Designing a minibinder against a Selenomonas AP2 domain protein

The target is an AP2 domain protein from Selenomonas.

Target sequence: MMYEDEVGTVYYVAPDGKSAKGRLRYSVYYADQGQTPEVLIGAYPTKKDALDRLEAWARLYDWQRIE

Starting binder: SEEEIKKEAEELAKKKPEELEKAFKKEAKALLKKKKVEEITDADLELYLRRAVNKVFGPLLDDYKVKDKLVEIMLDKFREVVKELS

Predicted complex (target, then binder):
Amino acid sequence: MMYEDEVGTVYYVAPDGKSAKGRLRYSVYYADQGQTPEVLIGAYPTKKDALDRLEAWARLYDWQRIE
Amino acid sequence: SEEEIKKEAEELAKKKPEELEKAFKKEAKALLKKKKVEEITDADLELYLRRAVNKVFGPLLDDYKVKDKLVEIMLDKFREVVKELS
Repeated sequence: MMYEDEVGTVYYVAPDGKSAKGRLRYSVYYADQGQTPEVLIGAYPTKKDALDRLEAWARLYDWQRIE
Repeated sequence: SEEEIKKEAEELAKKKPEELEKAFKKEAKALLKKKKVEEITDADLELYLRRAVNKVFGPLLDDYKVKDKLVEIMLDKFREVVKELS
């Protein structure tokens, strides 16, 4: 699941390190066109938490889903 | 522990003042390349402020709730930086 804003910045969820118990954590990343992705916010304890945040922002900022 | 989150965010807002100013100016310039100042919404400000906050505090903060509160605290200051650079 990936979103794109009006100037071509893409937003998506991906793994971002591990918790103290060794479970994967997840962040919302952004990448401007031609740039290396960076963390926008996170890390969240579950993928669902990160996806819920991404969906809320996509709705708020009117991003278009591209995947 | 909502009080603890607020206290931690307020303490962080006082740390790294030079890095915060530098990151705010960088992200404000990036935003102004995309939109005229009169077209910038509070949602735009929040998004670019989050980019700046994460660049300064991302490696030091694991707690997204503290990051959210920090963004809330600093929004007016970031708005001022954007206006100054417009």

All structures and binding outcomes described here are computational predictions, not measurements.

The first variant carries E21K in the binder's second helix, and predicted affinity stays about the same. Neither glutamate nor lysine makes a lasting contact with the target here. The starting design remains the running best.

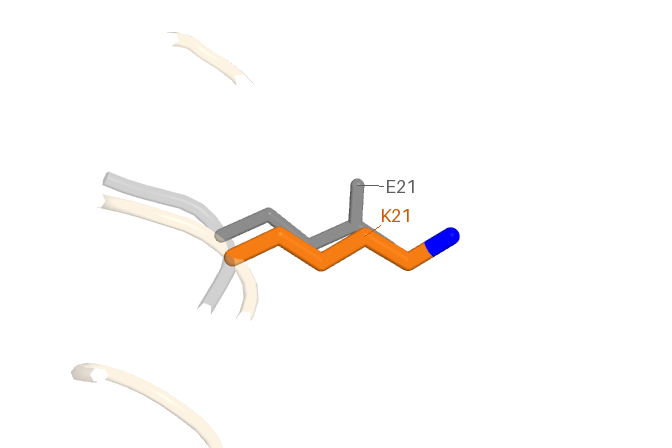
E21K, with the old side chain gray and the new one orange; target residues, blue in close-ups, are too distant to appear here. In every panel, a dashed line is a polar contact in that particular model; the text counts only contacts that most of the models share.

K55W, in helix 3, is predicted to weaken binding. The lysine forms a salt bridge with target E38, which tryptophan cannot replace. Losing that pair may be the cause, but the variant has no reliable pose to inspect. K55 stays.

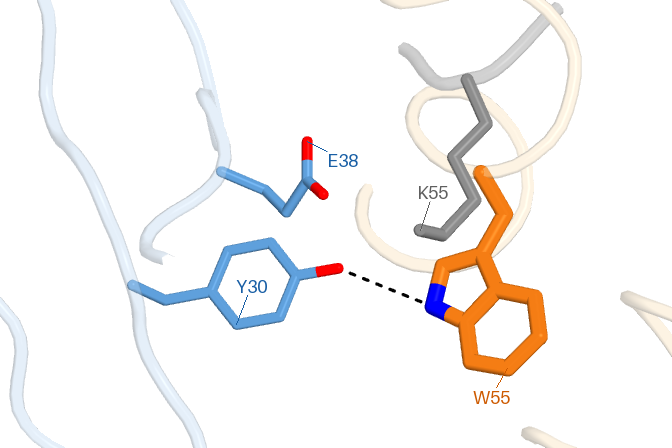
K55W with target Y30 and E38.

With K67Q, in helix 4, predicted affinity rises sharply. The lysine hydrogen-bonds to the backbone of target G42, whereas the glutamine bonds to the backbone of target L40 and rests against I41. Binder Y64 also gains a backbone-to-backbone hydrogen bond with target G42. A shorter, neutral amide seems well suited to this strand's exposed backbone, and may leave G42 free to pair with the binder's main chain. This variant becomes the running best.

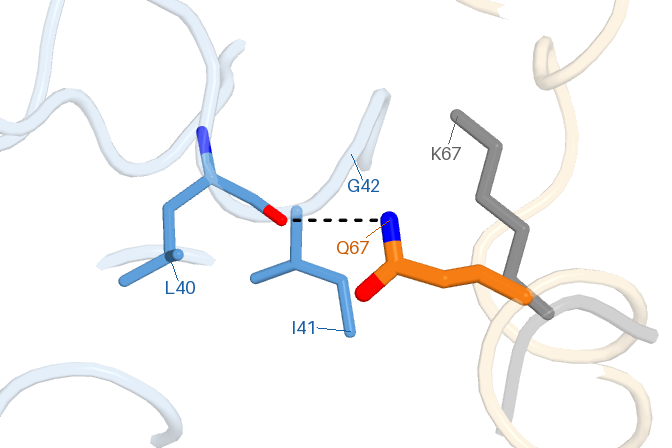
K67Q with target L40, I41 and G42.

Combining N54F and Y64E sends computed binding down steeply. Phenylalanine 54 touches target V39 and I41 but cannot make the asparagine's hydrogen bond to the L40 backbone. Glutamate 64 hydrogen-bonds to target Y44, giving up the tyrosine's packing against I41, G42 and Y44 and its backbone bond to G42. The salt bridge from binder D62 to target R25 also goes. Either change could be responsible, and neither is kept.

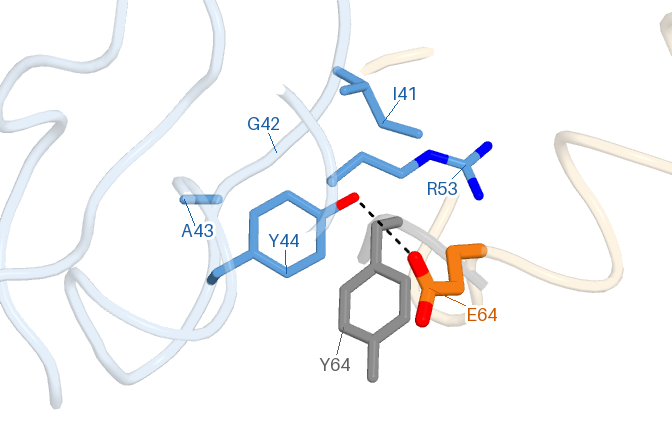
Y64E with target I41, G42, A43, Y44 and R53.

The variant with R51M and Q67A underperforms badly in silico and is dropped. In the running best, R51 lies against target Y30 and pairs with D32, while Q67 binds the target's L40 backbone. Methionine removes the charge and alanine the amide, but the new complex is too uncertain to show which loss matters more.

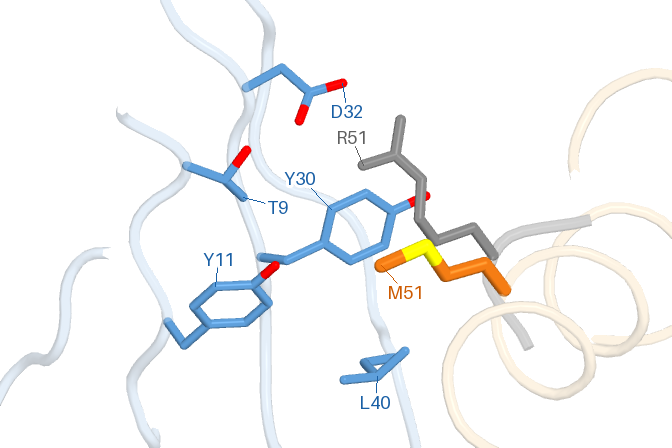
R51M with target T9, Y11, Y30, D32 and L40.

E27Q together with the reversion Q67K is predicted to be harmful. Position 27 has no stable target contact in either form. The restored lysine only grazes target G42, and both the hydrogen bond to target L40 and binder Y64's backbone bond to G42 disappear, amid other shifts around target E6 and Y61. This fits the earlier benefit of glutamine, although E27Q may contribute. The running best is unchanged.

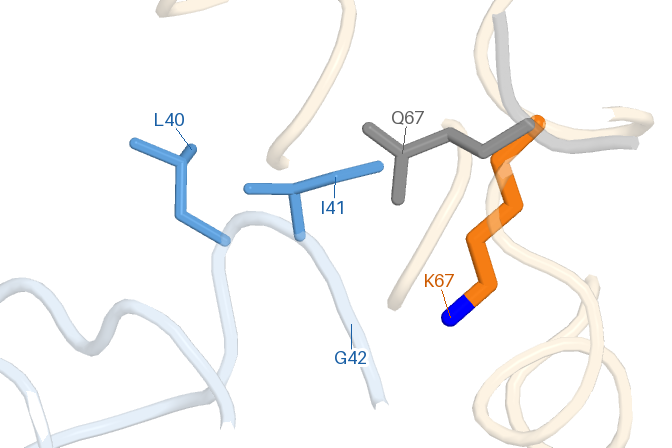
Q67K with target L40, I41 and G42.

E21K comes up again, now on the Q67 background, and predicted affinity falls. Residue 21 still makes no persistent contact with the target, so the contacts do not explain the drop. E21 is retained.

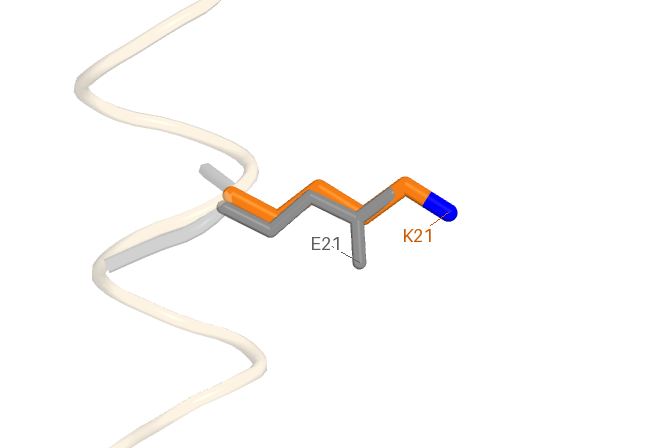
E21K, with no target residue near enough to draw.

R51S is predicted to weaken binding greatly and is discarded. Serine is too short to cover target Y30 as arginine does, and has no charge to offer D32. The variant cannot be placed with confidence, but this single change shows that the prediction depends heavily on the side chain at 51.

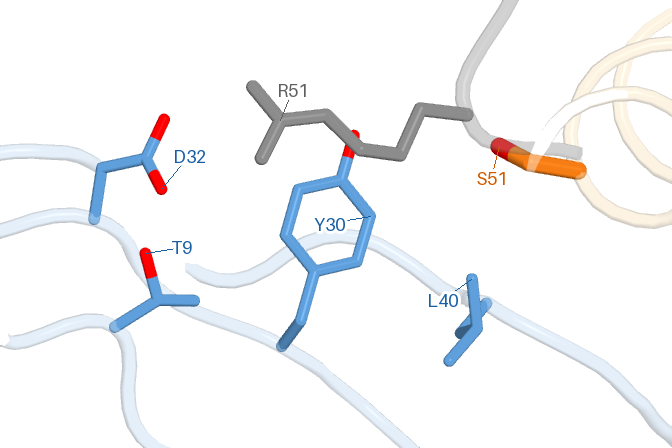
R51S with target T9, Y30, D32 and L40.

With E19K and A30K, both in helix 2, computed binding goes up. Neither position holds a steady target contact before or after, so there is no direct structural explanation. Added positive charge might suit the target's acidic residues, but that is conjecture. Both changes enter the running best.

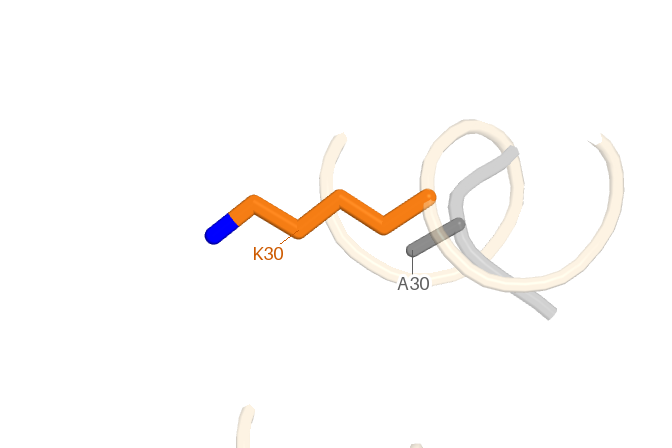
A30K, with no target residue within drawing range.

L47V paired with D63E brings a large fall in predicted affinity. Leucine 47 sits against target W57, Y61 and W63; valine keeps W63 but otherwise meets Y11 and L40. Binder residue 63 only brushes target G42 with either acid. The likelier cause is that the shorter, beta-branched valine fits the aromatic cluster poorly, though the pair does not isolate it. Neither change is carried forward.

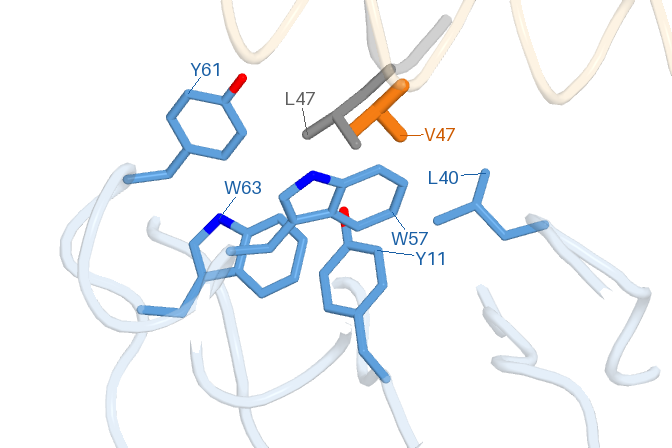
L47V with target Y11, L40, W57, Y61 and W63.

R51Y and L61G together are predicted to be very harmful. Tyrosine 51 keeps contact with target Y30, reaches L40 and hydrogen-bonds to Y11, but loses the salt bridge to D32. In the binder's loop, L61 scarcely reaches target G42, whereas glycine makes a backbone hydrogen bond with target A43. Binder N54 and D62 gain contacts too. The lost charge pair or glycine's flexibility may outweigh these additions, and the variant is set aside.

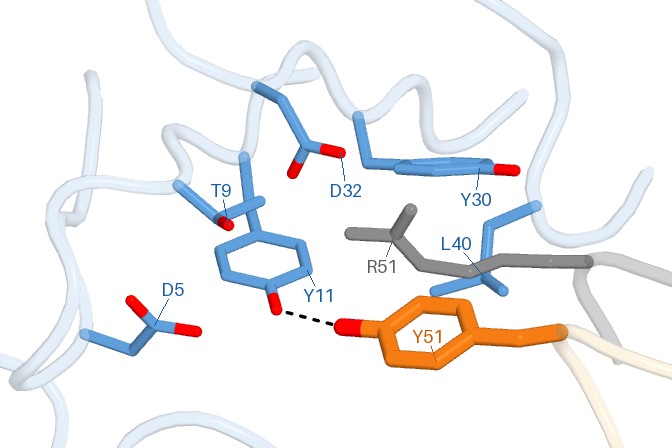
R51Y with target Y11, Y30, D32, L40 and their neighbours.

Computed binding goes down sharply with Y64M. Methionine still touches target I41 and Y44 but no longer G42, and binder Q67 loses its hydrogen bond to the target's L40 backbone. The flat, rigid ring may seat the start of helix 4 in a way that a flexible hydrophobic chain cannot. Y64 stays.

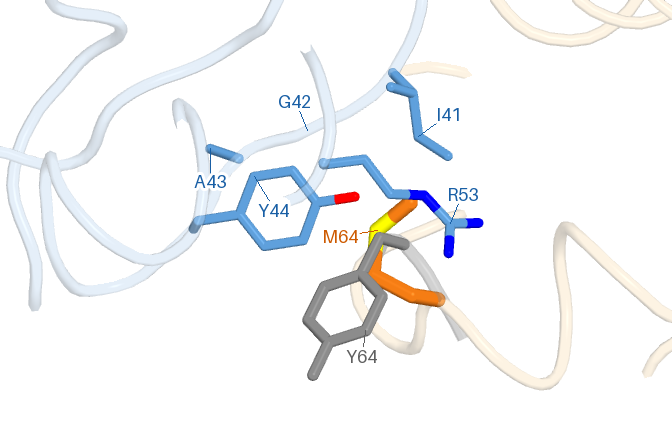
Y64M with target I41, G42, A43, Y44 and R53.

K34V, in helix 2, outperforms the running best in silico and replaces it. Valine preserves the packing against target V7 while giving up the lysine's salt bridge to D32. A compact nonpolar side chain may be the better partner for V7, and target D32 is still paired with binder R51.

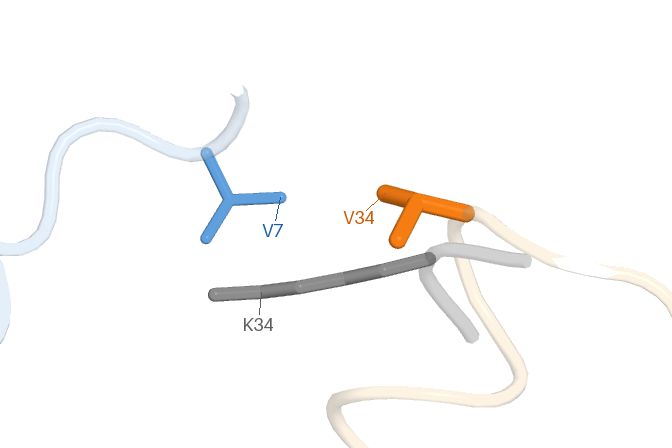
K34V with target V7, the old binder overlaid on the new pose.

Predicted affinity falls with R51F, so the arginine is kept. The phenyl ring lies against target Y30 and L40 but cannot pair with D32. Binder K30, which in the running best now also bridges to D32, loses that interaction as well. Together with the serine result, this suggests that a ring can stand in for some of arginine's packing but not for its charge.

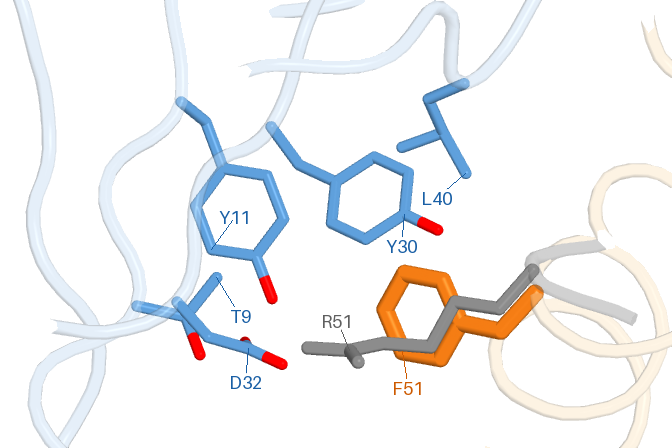
R51F with target T9, Y11, Y30, D32 and L40.

E38S, in a binder loop, is predicted to be harmless but brings no clear gain. Neither side chain engages the target steadily, and a new contact between binder V34 and target E6 makes no evident difference. The change is not adopted.

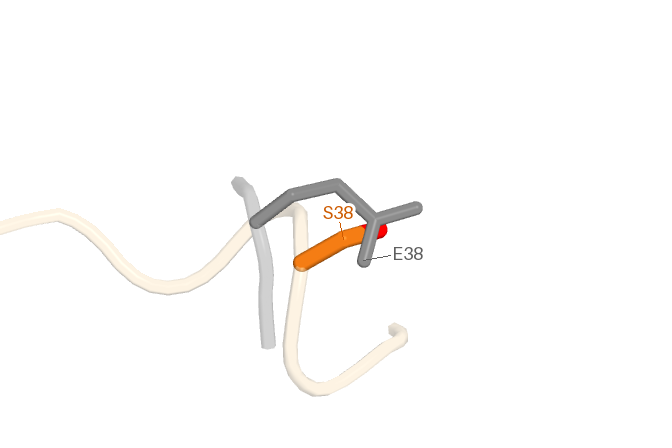
Binder E38S, with no target residue close enough to show.

R50Y with Y64N is predicted to weaken binding severely. Arginine 50 rests on target W57, close to the like charge of R53; tyrosine keeps W57, adds L40 and I41, and hydrogen-bonds to R53. Asparagine 64, however, holds target I41 and Y44 while losing both the packing and the backbone bond at G42. Binder K30 also lets go of target D32, and binder A43 loses its hydrogen bond to target Y61. Given Y64M, position 64 is the likelier culprit, but R50Y is not tested alone. Both are dropped.

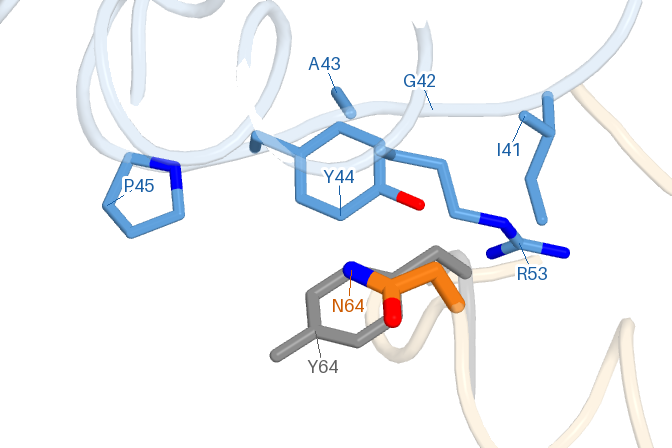
Y64N with target I41, G42, Y44 and nearby residues.

K16H and E46L are together predicted to be helpful, and both join the running best. Loop position 16 has no regular target contact either way, and leucine 46 loses the glutamate's marginal touch on target Y61. Elsewhere, binder D62 gains a backbone-to-backbone hydrogen bond with target A43, while binder N54 stops packing against target L40. The benefit may be indirect, and cannot be assigned to either change.

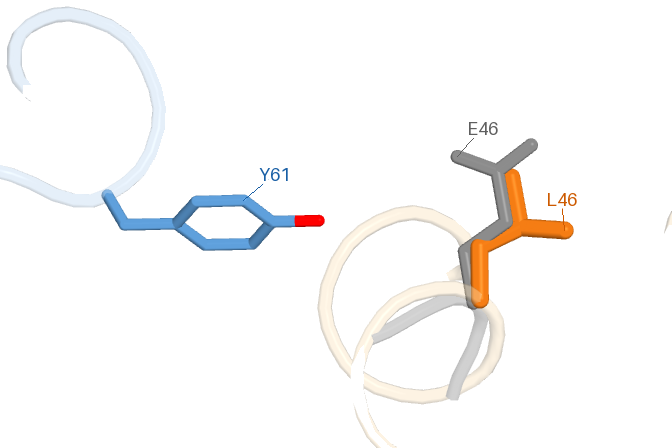
E46L with target Y61.

The variant carrying L47F and Y64Q underperforms in silico by a wide margin and is rejected. It alters both the leucine nestled among target L40, Y61 and W63 and the tyrosine covering I41, G42 and Y44. Phenylalanine may crowd the first site, and glutamine lacks a ring for the second, but no dependable pose emerges to check either idea.

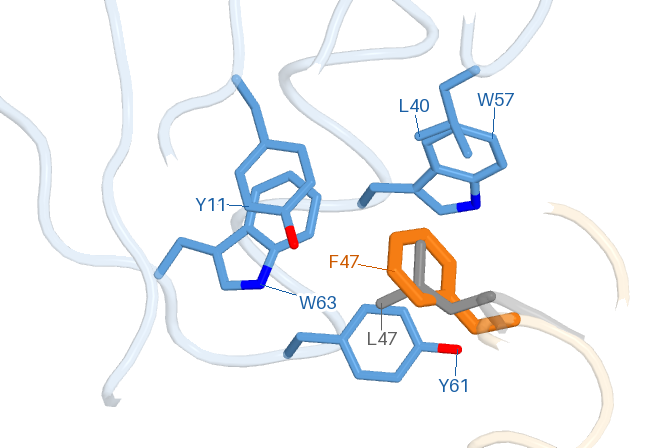
L47F with target Y11, L40, W57, Y61 and W63.

The overall best design carries K16H, E19K, A30K, K34V, E46L and K67Q. Its predicted binding is far stronger than that of the start, and its interface is modelled with confidence.

Final binder: SEEEIKKEAEELAKKHPEKLEKAFKKEAKKLLKVKKVEEITDADLLLYLRRAVNKVFGPLLDDYKVQDKLVEIMLDKFREVVKELS

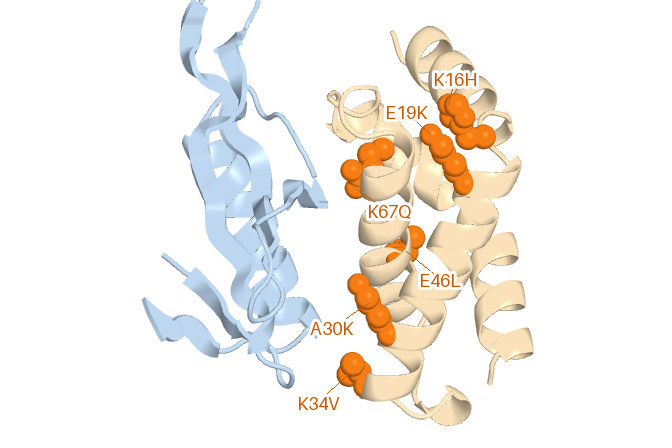
The final complex, with the target pale blue, the binder pale orange and side chains that differ from the start as orange spheres.

The predictions favor a binder that satisfies the target's exposed backbone from L40 to A43. Neutral amides at binder positions 54 and 67 hydrogen-bond to target L40, with the clearest evidence for glutamine over lysine at 67. The main chains of binder Y64 and D62 pair with target G42 and A43, respectively, and the Y64 ring appears to support this arrangement by packing across I41, G42 and Y44.

Along helix 3, they favor leucine at 47 against target L40, Y61 and W63, arginine at 51 to serve both target Y30 and D32, and lysine at 55 opposite target E38. In helix 2, valine at 34 suits target V7, and lysine at 30 offers D32 another partner. Binder A43 against target L60 and Y61, R50 on target W57, and D68 paired with target R53 complete the interface, though none is tested on its own.

The predictions argue against removing the positive charge at 51 or 55 and against replacing the tyrosine at 64. Resizing L47 or making N54 aromatic also looks unfavorable, on the weaker evidence of paired changes. Extra hydrophobic contact does not appear to compensate when the R51 salt bridge or the hydrogen bonds to the target's backbone are lost.